# Reading an Interface: A Nanobody on a DUF2218 Domain

## The two chains

The target is a DUF2218 domain-containing protein from Rhizobiaceae: MREGATLFLTENGGKYLLQLCKHFAHKIAVEQVDDCAELRFSCGTGYLKSAPDGLHIRVVSADDADLAKTKHVIEGHLLRFAFRENAGPLHWTDF

The binder is a nanobody, numbered sequentially along the chain shown: EVQLVESGGGLVQPGGSLRLSCAASGYTFSLFSMGWYRQAPGKGREFVAAIDVDGQTRYADSVKGRFTISRDNSKNTVYLQMNSLRAEDTAVYYCAAVSVVNLGDEYWGQGTQVTVSS

This is the structural model for those sequences.
């Protein structure tokens, strides 16, 4: 299994967590409890947590190719939802 | 054991400056997002500034242009330079560390008082 993690610094982490869950709820398996969420894509699973500093994201996939796809789908939607923040690409740390 | 120790608070006149420091121990500092939060009497805790593992920063609108967060990974320390201080900046300032790899690992200091008064 391959894993990566990132943080999107924002005051709106809770808002974006909910927007991601709502967007994907009729497309994939989504579980949301309190300030945490799990998004189960065919290419991998995203684990989200809203924290005081922003939205923390961890992704787990079978291999590097699927890990990149999982990062791309989550990051792409997040940055579109957060367009007003004019954020650049997220920095991912792989394990 | 993870520990965060703030210092640098005090009494300062409006328009003055203070530099807060937060020394961290007991964990791999480079894997944590670091931040400053504040709480005035009778109010909720408020985000001030954060700096992530790659040095990207974010500030509350109320402090942009006046406050600067920085980190020195070789000293396991995060700083908050506070310039042009105003009465509304009076609060207890807390340092926080949030793991970017272990979701739910969140640590807080005990706080340092900043008072802006003429």
């Amino acid at each position: 299994m391959r894993e990566g993690a990132t943080l999107f610094l924002t005051e709106n982490g809770g808002k974006y967590l909910l927007q991601l869950c709502k967007h994907f709820a009729h497309k994939i398996a989504v579980e949301q409890v309190d300030d945490c969420a799990e998004l189960r894509f065919s290419c991998g699973t995203g684990y989200l947590k809203s924290a005081p500093d922003g939205l923390h994201i961890r992704v787990v996939s079978a291999d590097d190719a699927d890990l990149a796809k999982t990062k791309h789908v989550i990051e792409g939607h997040l940055l579109r939802f957060a367009f007003r923040e004019n954020a650049g690409p997220l920095h991912w740390t792989d394990f | 054991e993870v520990q965060l120790v703030e210092s640098g608070g005090g009494l300062v006149q409006p328009g003055g400056s203070l530099r807060l420091s937060c020394a961290a121990s007991g964990y791999t500092f480079s894997l944590f997002s670091m931040g400053w939060y504040r709480q005035a009497p009778g109010k909720g805790r408020e985000f001030v500034a954060a700096i992530d593992v790659d040095g990207q920063t974010r500030y509350a609108d109320s402090v942009k242009g006046r406050f600067t967060i920085s980190r020195d990974n070789s000293k396991n320390t995060v700083y908050l330079q506070m310039n042009s201080l105003r009465a509304e900046d009076t609060a207890v300032y807390y340092c926080a560390a949030v793991s970017v790899v272990n979701l739910g690992d969140e640590y807080w200091g005990q706080g340092t008082q900043v008072t802006v008064s003429s």

Every structure and every outcome here is computed; nobody has measured this binding.

## The site

The target offers a mixed surface. Its strands supply greasy residues (A5, L7, L9, F95) beside polar or charged ones (K49, H56, R58). Its loops add T10, E11, P52, D53 and H91.

In the starting model, CDR1 reaches D53 through S33. CDR2 lies over L9, T10 and H91. CDR3 runs along L7, Y47, K49, H56, R58 and F95, while the framework residues Y37, F47 and W108 meet P52 and E11. This design is the first reference. Each trial changes the current reference, and a variant predicted to bind better replaces it.

## CDR1 and CDR2 over D53, L7 and L9

Trial 1. Does S to R at position 33 strengthen how the binder holds onto the target?

Result: No, binding is predicted to get much weaker, and the reference stays. S33, in CDR1, hydrogen-bonds to the target's D53. R33 has the opposite charge to D53, which sounds promising, yet the model finds no placement it can trust. Perhaps the long side chain is simply too big for a spot that holds a small serine.

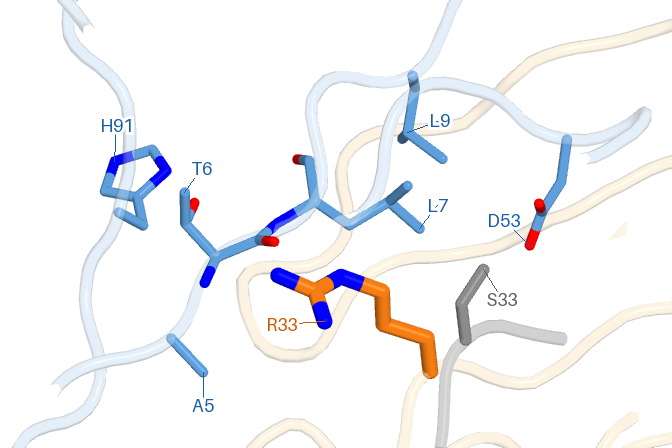
S to R at position 33, with the old side chain gray, the new one orange and the target's A5, T6, L7, L9, D53 and H91 blue. Throughout, dashed lines are the polar contacts of just the one model drawn; the description keeps to bonds found in a majority of the models.

Trial 2. What consequence do R to L at position 58, Y to L at position 59 and G to A at position 104 have, together, for binding to the target?

Result: Almost none; predicted binding is about unchanged, and the reference stays. In CDR2, R58 lies on the target's L9 and T10 and pairs with the charge of E85. L58 gives up that pairing but keeps L9 and T10 and adds D53. Y59 and G104 lose only slight contacts, with E11 and K49. Elsewhere, F47 gains P52 and D53 and V53 gains H91, while S33, Y37 and V101 each lose a contact. Gains and losses may offset one another, but the trial cannot separate the three mutations.

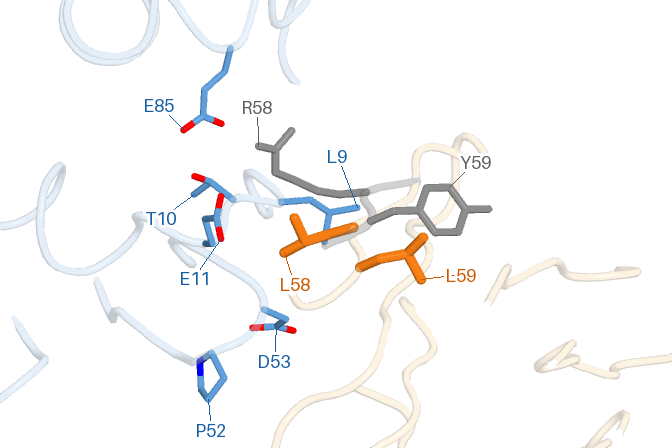
R to L at position 58 and Y to L at position 59, near the target's L9, T10, E11, P52, D53 and E85.

Trial 3. True or false: D to T at position 52 would cost the binder some of its binding to the target.

Result: False; it is predicted to gain binding, and this variant becomes the reference. D52, in CDR2, rests on the target's L9. T52 covers both L7 and L9. A likely reason is that threonine brings no charge to these two leucines. Nearby, F47 now meets P52 and D53, and the binder's R58 hydrogen-bonds to the backbone of P52, though S33 loses its hydrogen bond to D53.

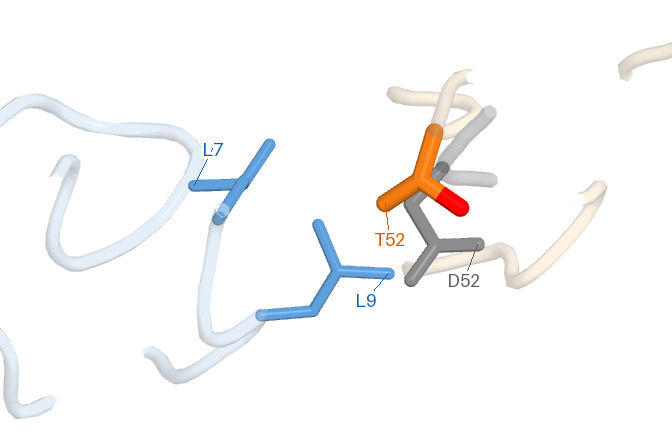
D to T at position 52, beside the target's L7 and L9.

## Where CDR2 and CDR3 share the surface

Trial 4. Would a variant with T to D at position 52, D to G at position 54 and V to T at position 98 hurt the binder's grip on the target?

Result: Yes, it is predicted to weaken binding, so the reference stays. Before the change, T52 covers the target's L7 and L9, D54 leans on H91, and V98, in CDR3, sits against H56. The variant's pose is too uncertain to read new contacts from. Returning a charge to the leucines and removing the side chain at 54 are both plausible costs, but the three mutations came together and none can be singled out.

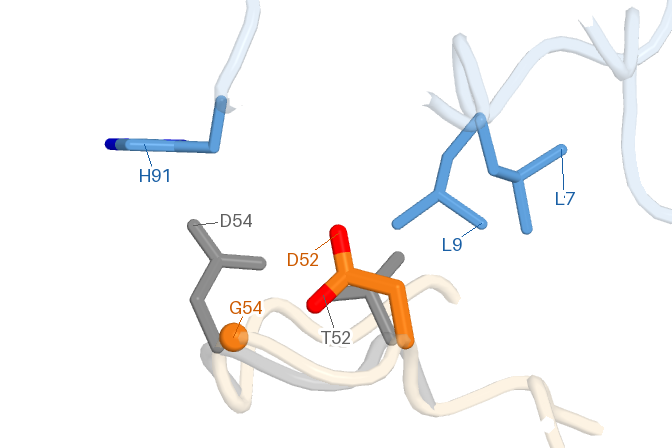
T to D at position 52 and D to G at position 54, near the target's L7, L9 and H91.

Trial 5. Do F to L at position 32, T to D at position 52 and L to I at position 103 strengthen how the binder holds onto the target?

Result: No, predicted binding gets much weaker, and the reference stays. F32, in CDR1, has no steady contact to lose. T52 covers L7 and L9, and L103, in CDR3, lies against the target's Y47, L48, H56 and R58. No dependable new pose emerges. Aspartate again faces two leucines, which may contribute, but the share owed to each mutation is unknown.

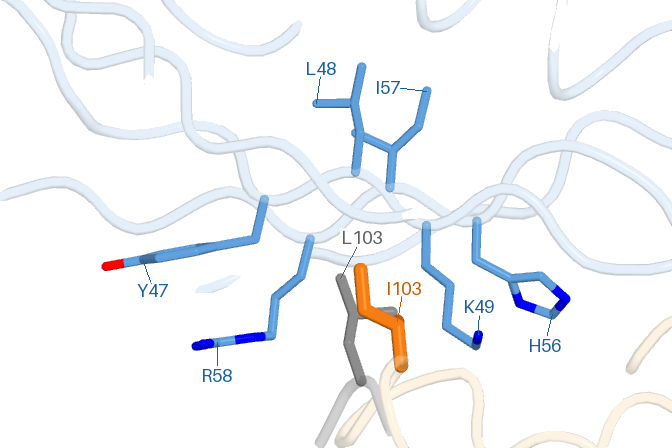
L to I at position 103, among the target's Y47, L48, K49, H56, I57 and R58.

Trial 6. What consequence does R to I at position 58 have for the binding of the binder to the target?

Result: Binding is predicted to become much weaker; the reference stays. In the current reference, the binder's R58 lies along L9, T10, E11 and D53, and its side chain hydrogen-bonds to the backbone of P52 and D53. The isoleucine variant has no reliable pose. Isoleucine is greasy enough for L9 but cannot make those hydrogen bonds, a probable reason for the loss. In trial 2, leucine here came at little cost, but in company, and in a reference where R58 had no such bonds.

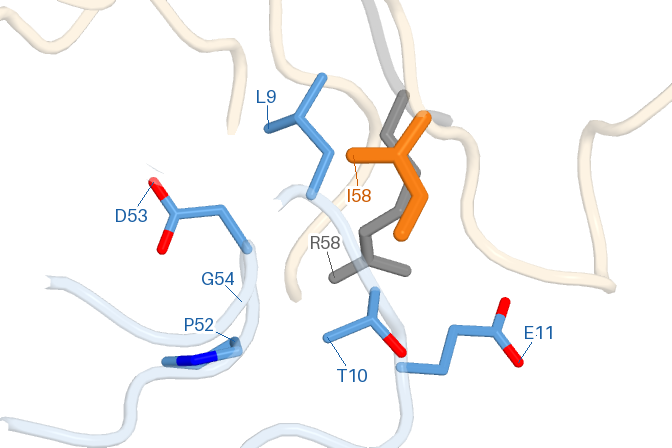
R to I at position 58, near the target's L9, T10, E11, P52, D53 and G54.

## The surface around A5, D53 and H56

Trial 7. True or false: V to L at position 100 would cost the binder some of its binding to the target.

Result: False; it is predicted to gain binding, and the leucine variant is the new reference. V100, in CDR3, sits on the target's A5. L100 touches A5, T6, L7 and T93, each only lightly. The larger greasy side chain probably suits this largely uncharged patch by spreading over more of it.

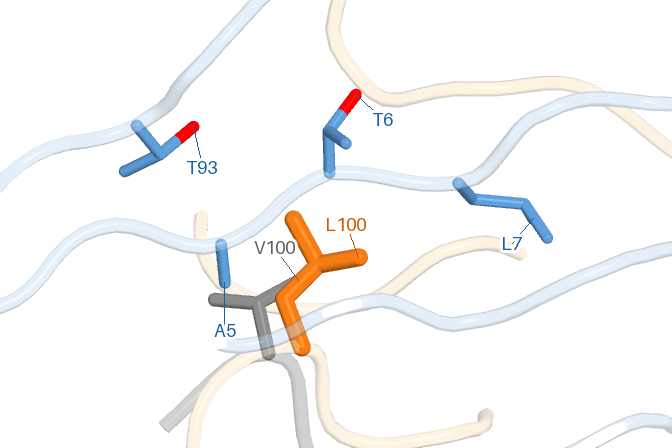
V to L at position 100, facing the target's A5, T6, L7 and T93.

Trial 8. Would the S to M variant at position 33 hurt the binder's grip on the target?

Result: Yes, it is predicted to weaken binding severely, and the reference stays. S33 now makes only light contact with the target's L7, D53 and H56. For M33 the model has no dependable position. Methionine is uncharged, unlike the arginine of trial 1, but it too is much larger than serine, so size is the likelier common problem.

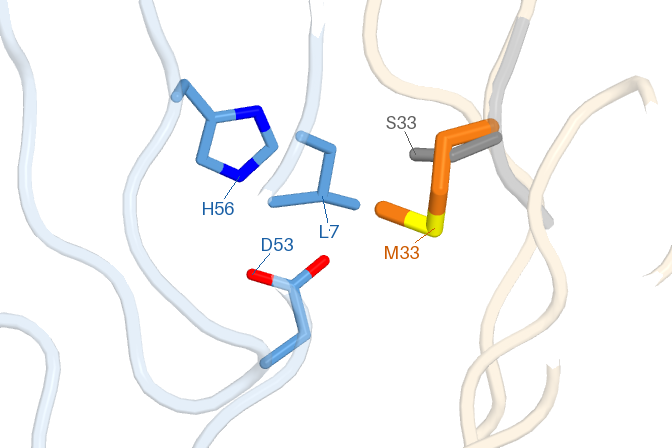
S to M at position 33, near the target's L7, D53 and H56.

Trial 9. Does A to L at position 50 strengthen how the binder holds onto the target?

Result: No, binding is predicted to get much weaker; the reference stays. A50, at the start of CDR2, brushes the target's L9 and D53. Leucine might seem a good partner for L9, but no trustworthy pose results. The added bulk is the probable trouble, at a position where alanine takes up very little room.

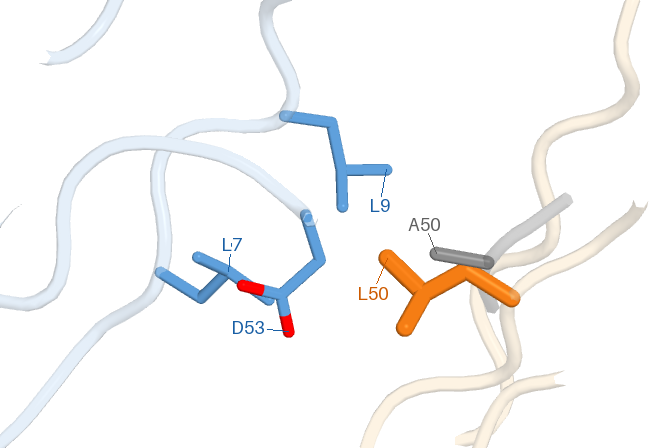
A to L at position 50, near the target's L7, L9 and D53.

Trial 10. What consequence does V to T at position 98 have for the binding of the binder to the target?

Result: Binding is predicted to become stronger, and the variant is carried forward as the reference. V98 and T98 both sit against the target's H56, so the direct contact hardly changes. Threonine's polar group may suit the histidine better. Elsewhere, Q56 gains a hydrogen bond to H91 and L100 settles on T6. The same mutation was in trial 4's weaker group, so its companions there are the more likely source of that loss.

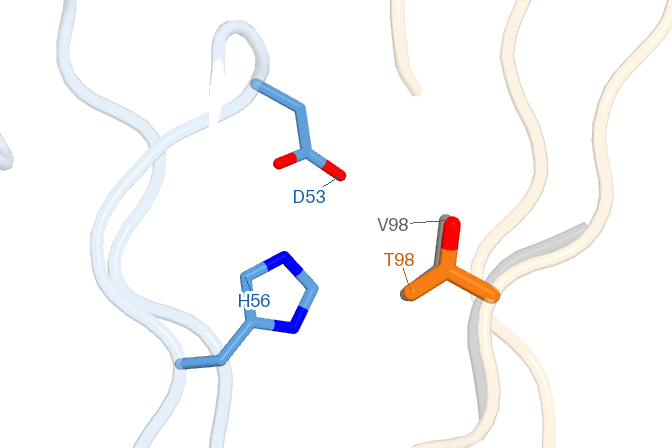
V to T at position 98, beside the target's D53 and H56.

## CDR3 along the strands, with R58 alongside

Trial 11. True or false: V to F at position 101 would cost the binder some of its binding to the target.

Result: False; binding is predicted to be retained, at about the same level, and the reference stays. V101, in CDR3, lies on the target's F95. F101 keeps that contact, and its backbone adds a hydrogen bond to the target's R58. An aromatic residue against F95 is reasonable chemistry, but the extra contact brings no clear gain, and the model does not show why.

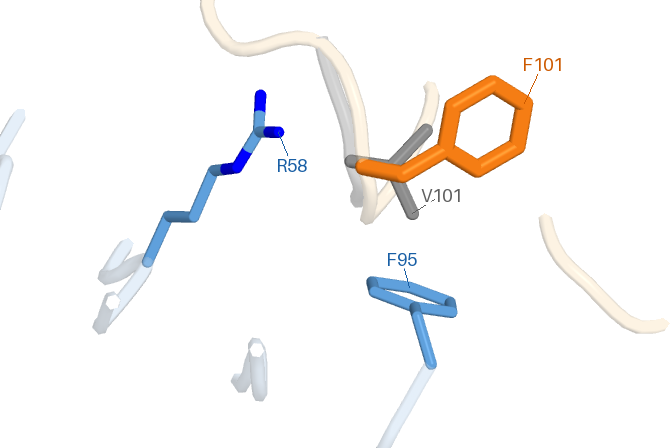
V to F at position 101, near the target's R58 and F95.

Trial 12. Would the R to V variant at position 58 hurt the binder's grip on the target?

Result: Yes, it is predicted to weaken binding greatly, and the reference stays. The binder's R58 covers L9, T10 and E11 and hydrogen-bonds to the backbone of P52 and D53. The valine variant gives no pose worth interpreting. Like isoleucine, valine has no polar group with which to replace those bonds.

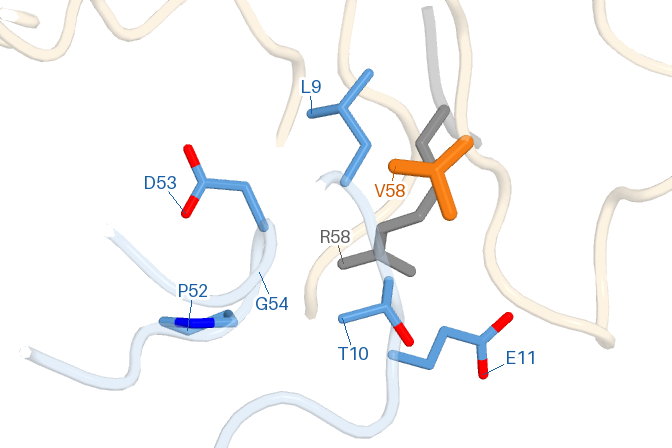
R to V at position 58, near the target's L9, T10, E11, P52, D53 and G54.

Trial 13. Does R to S at position 58 strengthen how the binder holds onto the target?

Result: No, predicted binding gets much weaker, and the reference stays. The contacts at stake are those of trial 12, and again the new pose is unclear. Serine is polar, so polarity alone does not rescue the position. It is also short and uncharged, and probably cannot cover what arginine covers.

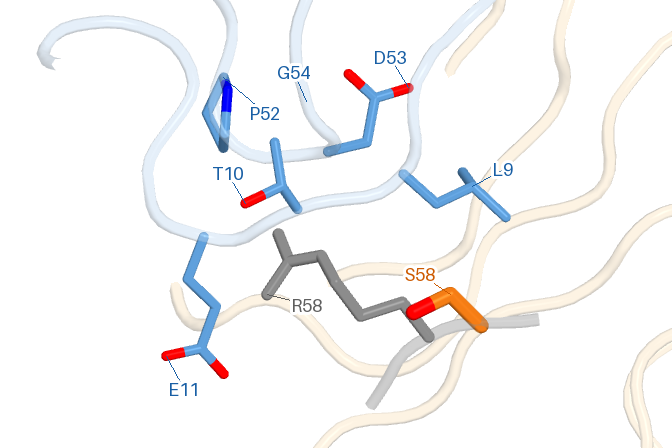
R to S at position 58, near the target's L9, T10, E11, P52, D53 and G54.

Trial 14. What consequence does L to T at position 100 have for the binding of the binder to the target?

Result: Binding is predicted to become weaker; the reference stays. L100 now rests firmly on the target's A5, T6 and T93, while T100 only grazes A5. D54 and Q56 also lose their hydrogen bonds to H91. Threonine is smaller and more polar than leucine, which probably explains the thinner contact.

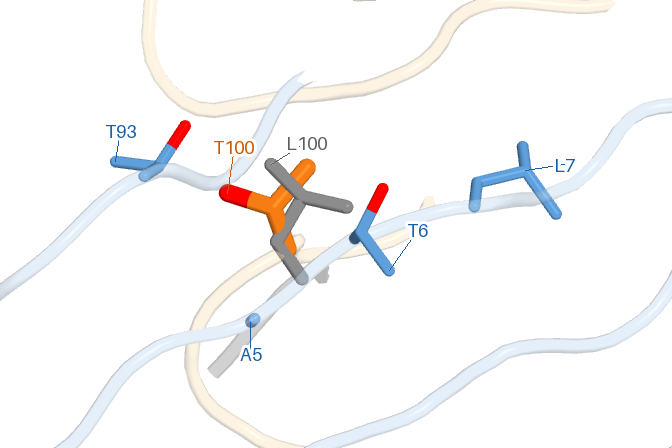
L to T at position 100, near the target's A5, T6, L7 and T93.

Trial 15. True or false: L to N at position 100 would cost the binder some of its binding to the target.

Result: True, binding is predicted to be lost, and the reference stays. N100 makes only faint contact with A5, T6, L7 and H56, and the hydrogen bonds from D54 and Q56 to H91 disappear again. Asparagine is close to leucine in size but strongly polar, so greasiness seems to matter here as well as bulk.

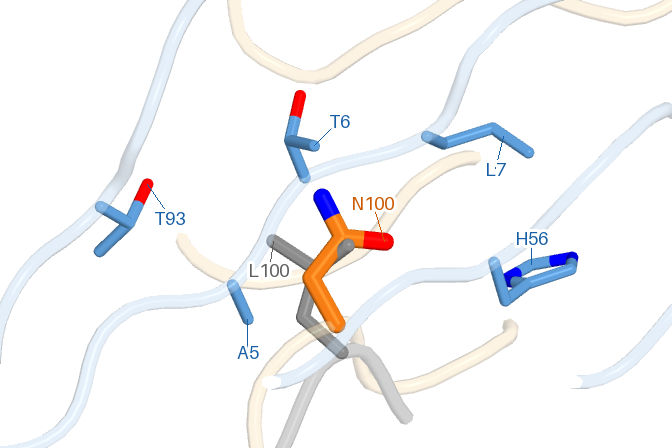
L to N at position 100, near the target's A5, T6, L7, H56 and T93.

Trial 16. Would the L to D variant at position 103 hurt the binder's grip on the target?

Result: Yes, it is predicted to weaken binding sharply, and the reference stays. L103 lies on the target's Y47, H56 and R58. D103 forms a salt bridge with that R58 but gives up the other two. D54 and Q56 lose their hydrogen bonds to H91, and L100 loses T6. One new charge pair apparently does not repay the lost greasy contact.

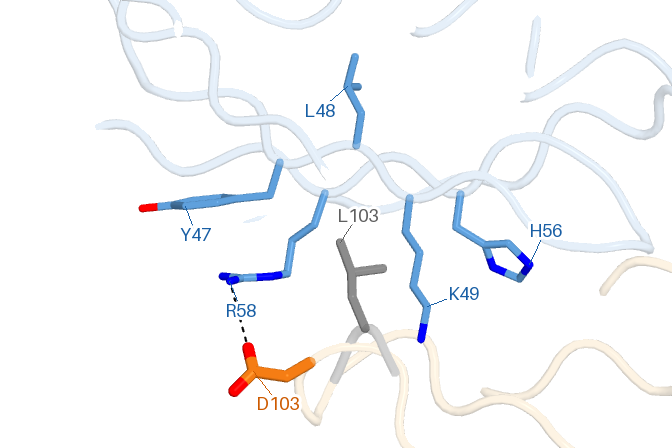
L to D at position 103, near the target's Y47, L48, K49, H56 and R58.

## The A5, T93 and F95 patch

Trial 17. Does L to I at position 100 strengthen how the binder holds onto the target?

Result: Yes, it is predicted to strengthen binding, and isoleucine enters the reference. I100 keeps A5 and T93 but gives up T6. It remains greasy, in line with the earlier trials here, but the contacts do not explain why it should do better than leucine.

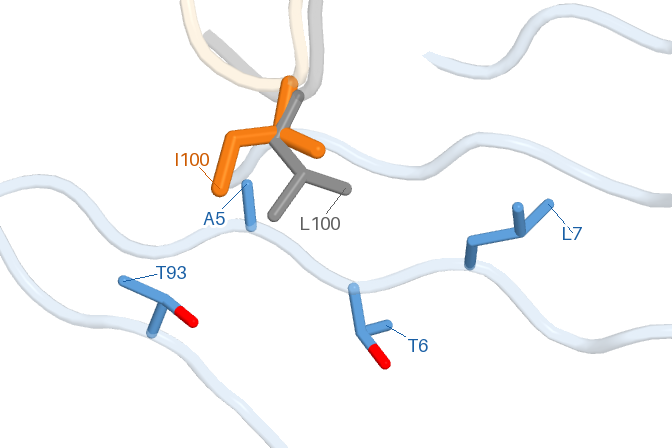
L to I at position 100, near the target's A5, T6, L7 and T93.

Trial 18. What consequence do L to N at position 31, S to L at position 33 and V to A at position 101 have, together, for binding to the target?

Result: Binding is predicted to become much weaker, and the reference stays. L31 has no steady contact, S33 lightly touches L7, D53 and H56, and V101 lies on F95. The new pose cannot be trusted. A larger residue at 33 and a smaller one at 101 could both do harm, but this trial cannot divide the blame.

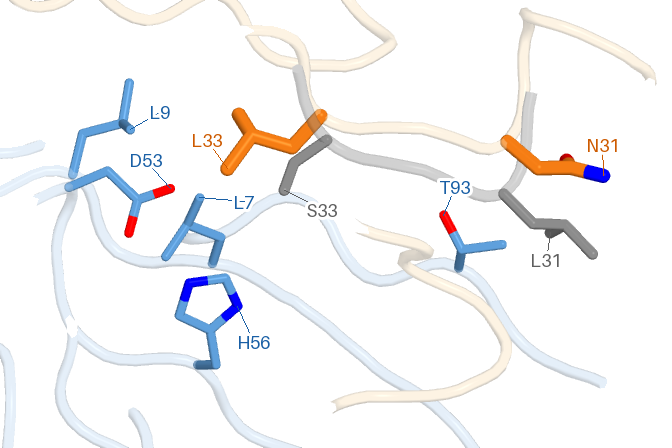
S to L at position 33 and L to N at position 31, near the target's L7, L9, D53, H56 and T93.

Trial 19. True or false: S to N at position 99, V to F at position 101 and G to N at position 104 would, together, cost the binder some of its binding to the target.

Result: False; the binder is predicted to gain binding, and this variant becomes the reference. F101 spreads over the target's E3, G4, A5, T93, D94 and F95, and its backbone hydrogen-bonds to R58. N99 has no steady contact, and N104 touches K49 as faintly as G104 did. L103 gains a backbone hydrogen bond to K49 but leaves Y47 and R58. The broad aromatic contact is a tempting explanation, yet the same phenylalanine alone changed little in trial 11, so the credit stays shared.

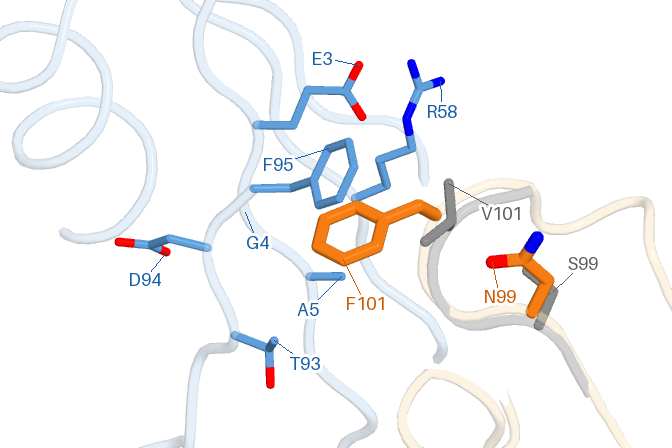
V to F at position 101 and S to N at position 99, near the target's E3, G4, A5, R58, T93, D94 and F95.

The variant from trial 19 is the best design overall, predicted to bind far better than the starting one: EVQLVESGGGLVQPGGSLRLSCAASGYTFSLFSMGWYRQAPGKGREFVAAITVDGQTRYADSVKGRFTISRDNSKNTVYLQMNSLRAEDTAVYYCAATNIFNLNDEYWGQGTQVTVSS

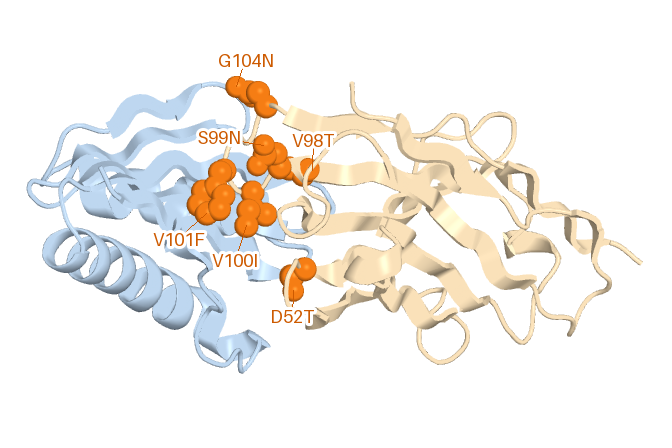
The whole final complex, with the target pale blue, the binder pale orange and the side chains that differ from the start shown as orange spheres.

## What this target wants from a binder

The predictions favor an arginine at position 58, lying over L9, T10, E11 and D53 and hydrogen-bonding to the backbone of T10, P52 and D53. Isoleucine, valine and serine all fare much worse there; leucine was tolerated only in a group, in the starting design.

They favor an uncharged threonine at 52, over L7 and L9. Aspartate is best avoided, though its two later returns came with other mutations.

Position 100 wants a greasy side chain against A5 and T93: isoleucine is favored over leucine, and leucine over valine, while threonine and asparagine lose ground. Position 103 also favors leucine over aspartate, despite the nearby positive charge.

Keep 33 and 50 small. Arginine and methionine at 33, and leucine at 50, are each predicted to be costly alone.

At 98, threonine is favored beside H56. At 101, phenylalanine offers wide contact around F95, but its benefit appears only alongside changes at 99 and 104, whose own roles remain open.

D54 and Q56 reach H91, while Y37 and F47 lie against P52. These contacts look worth keeping, but no trial tests any of them alone.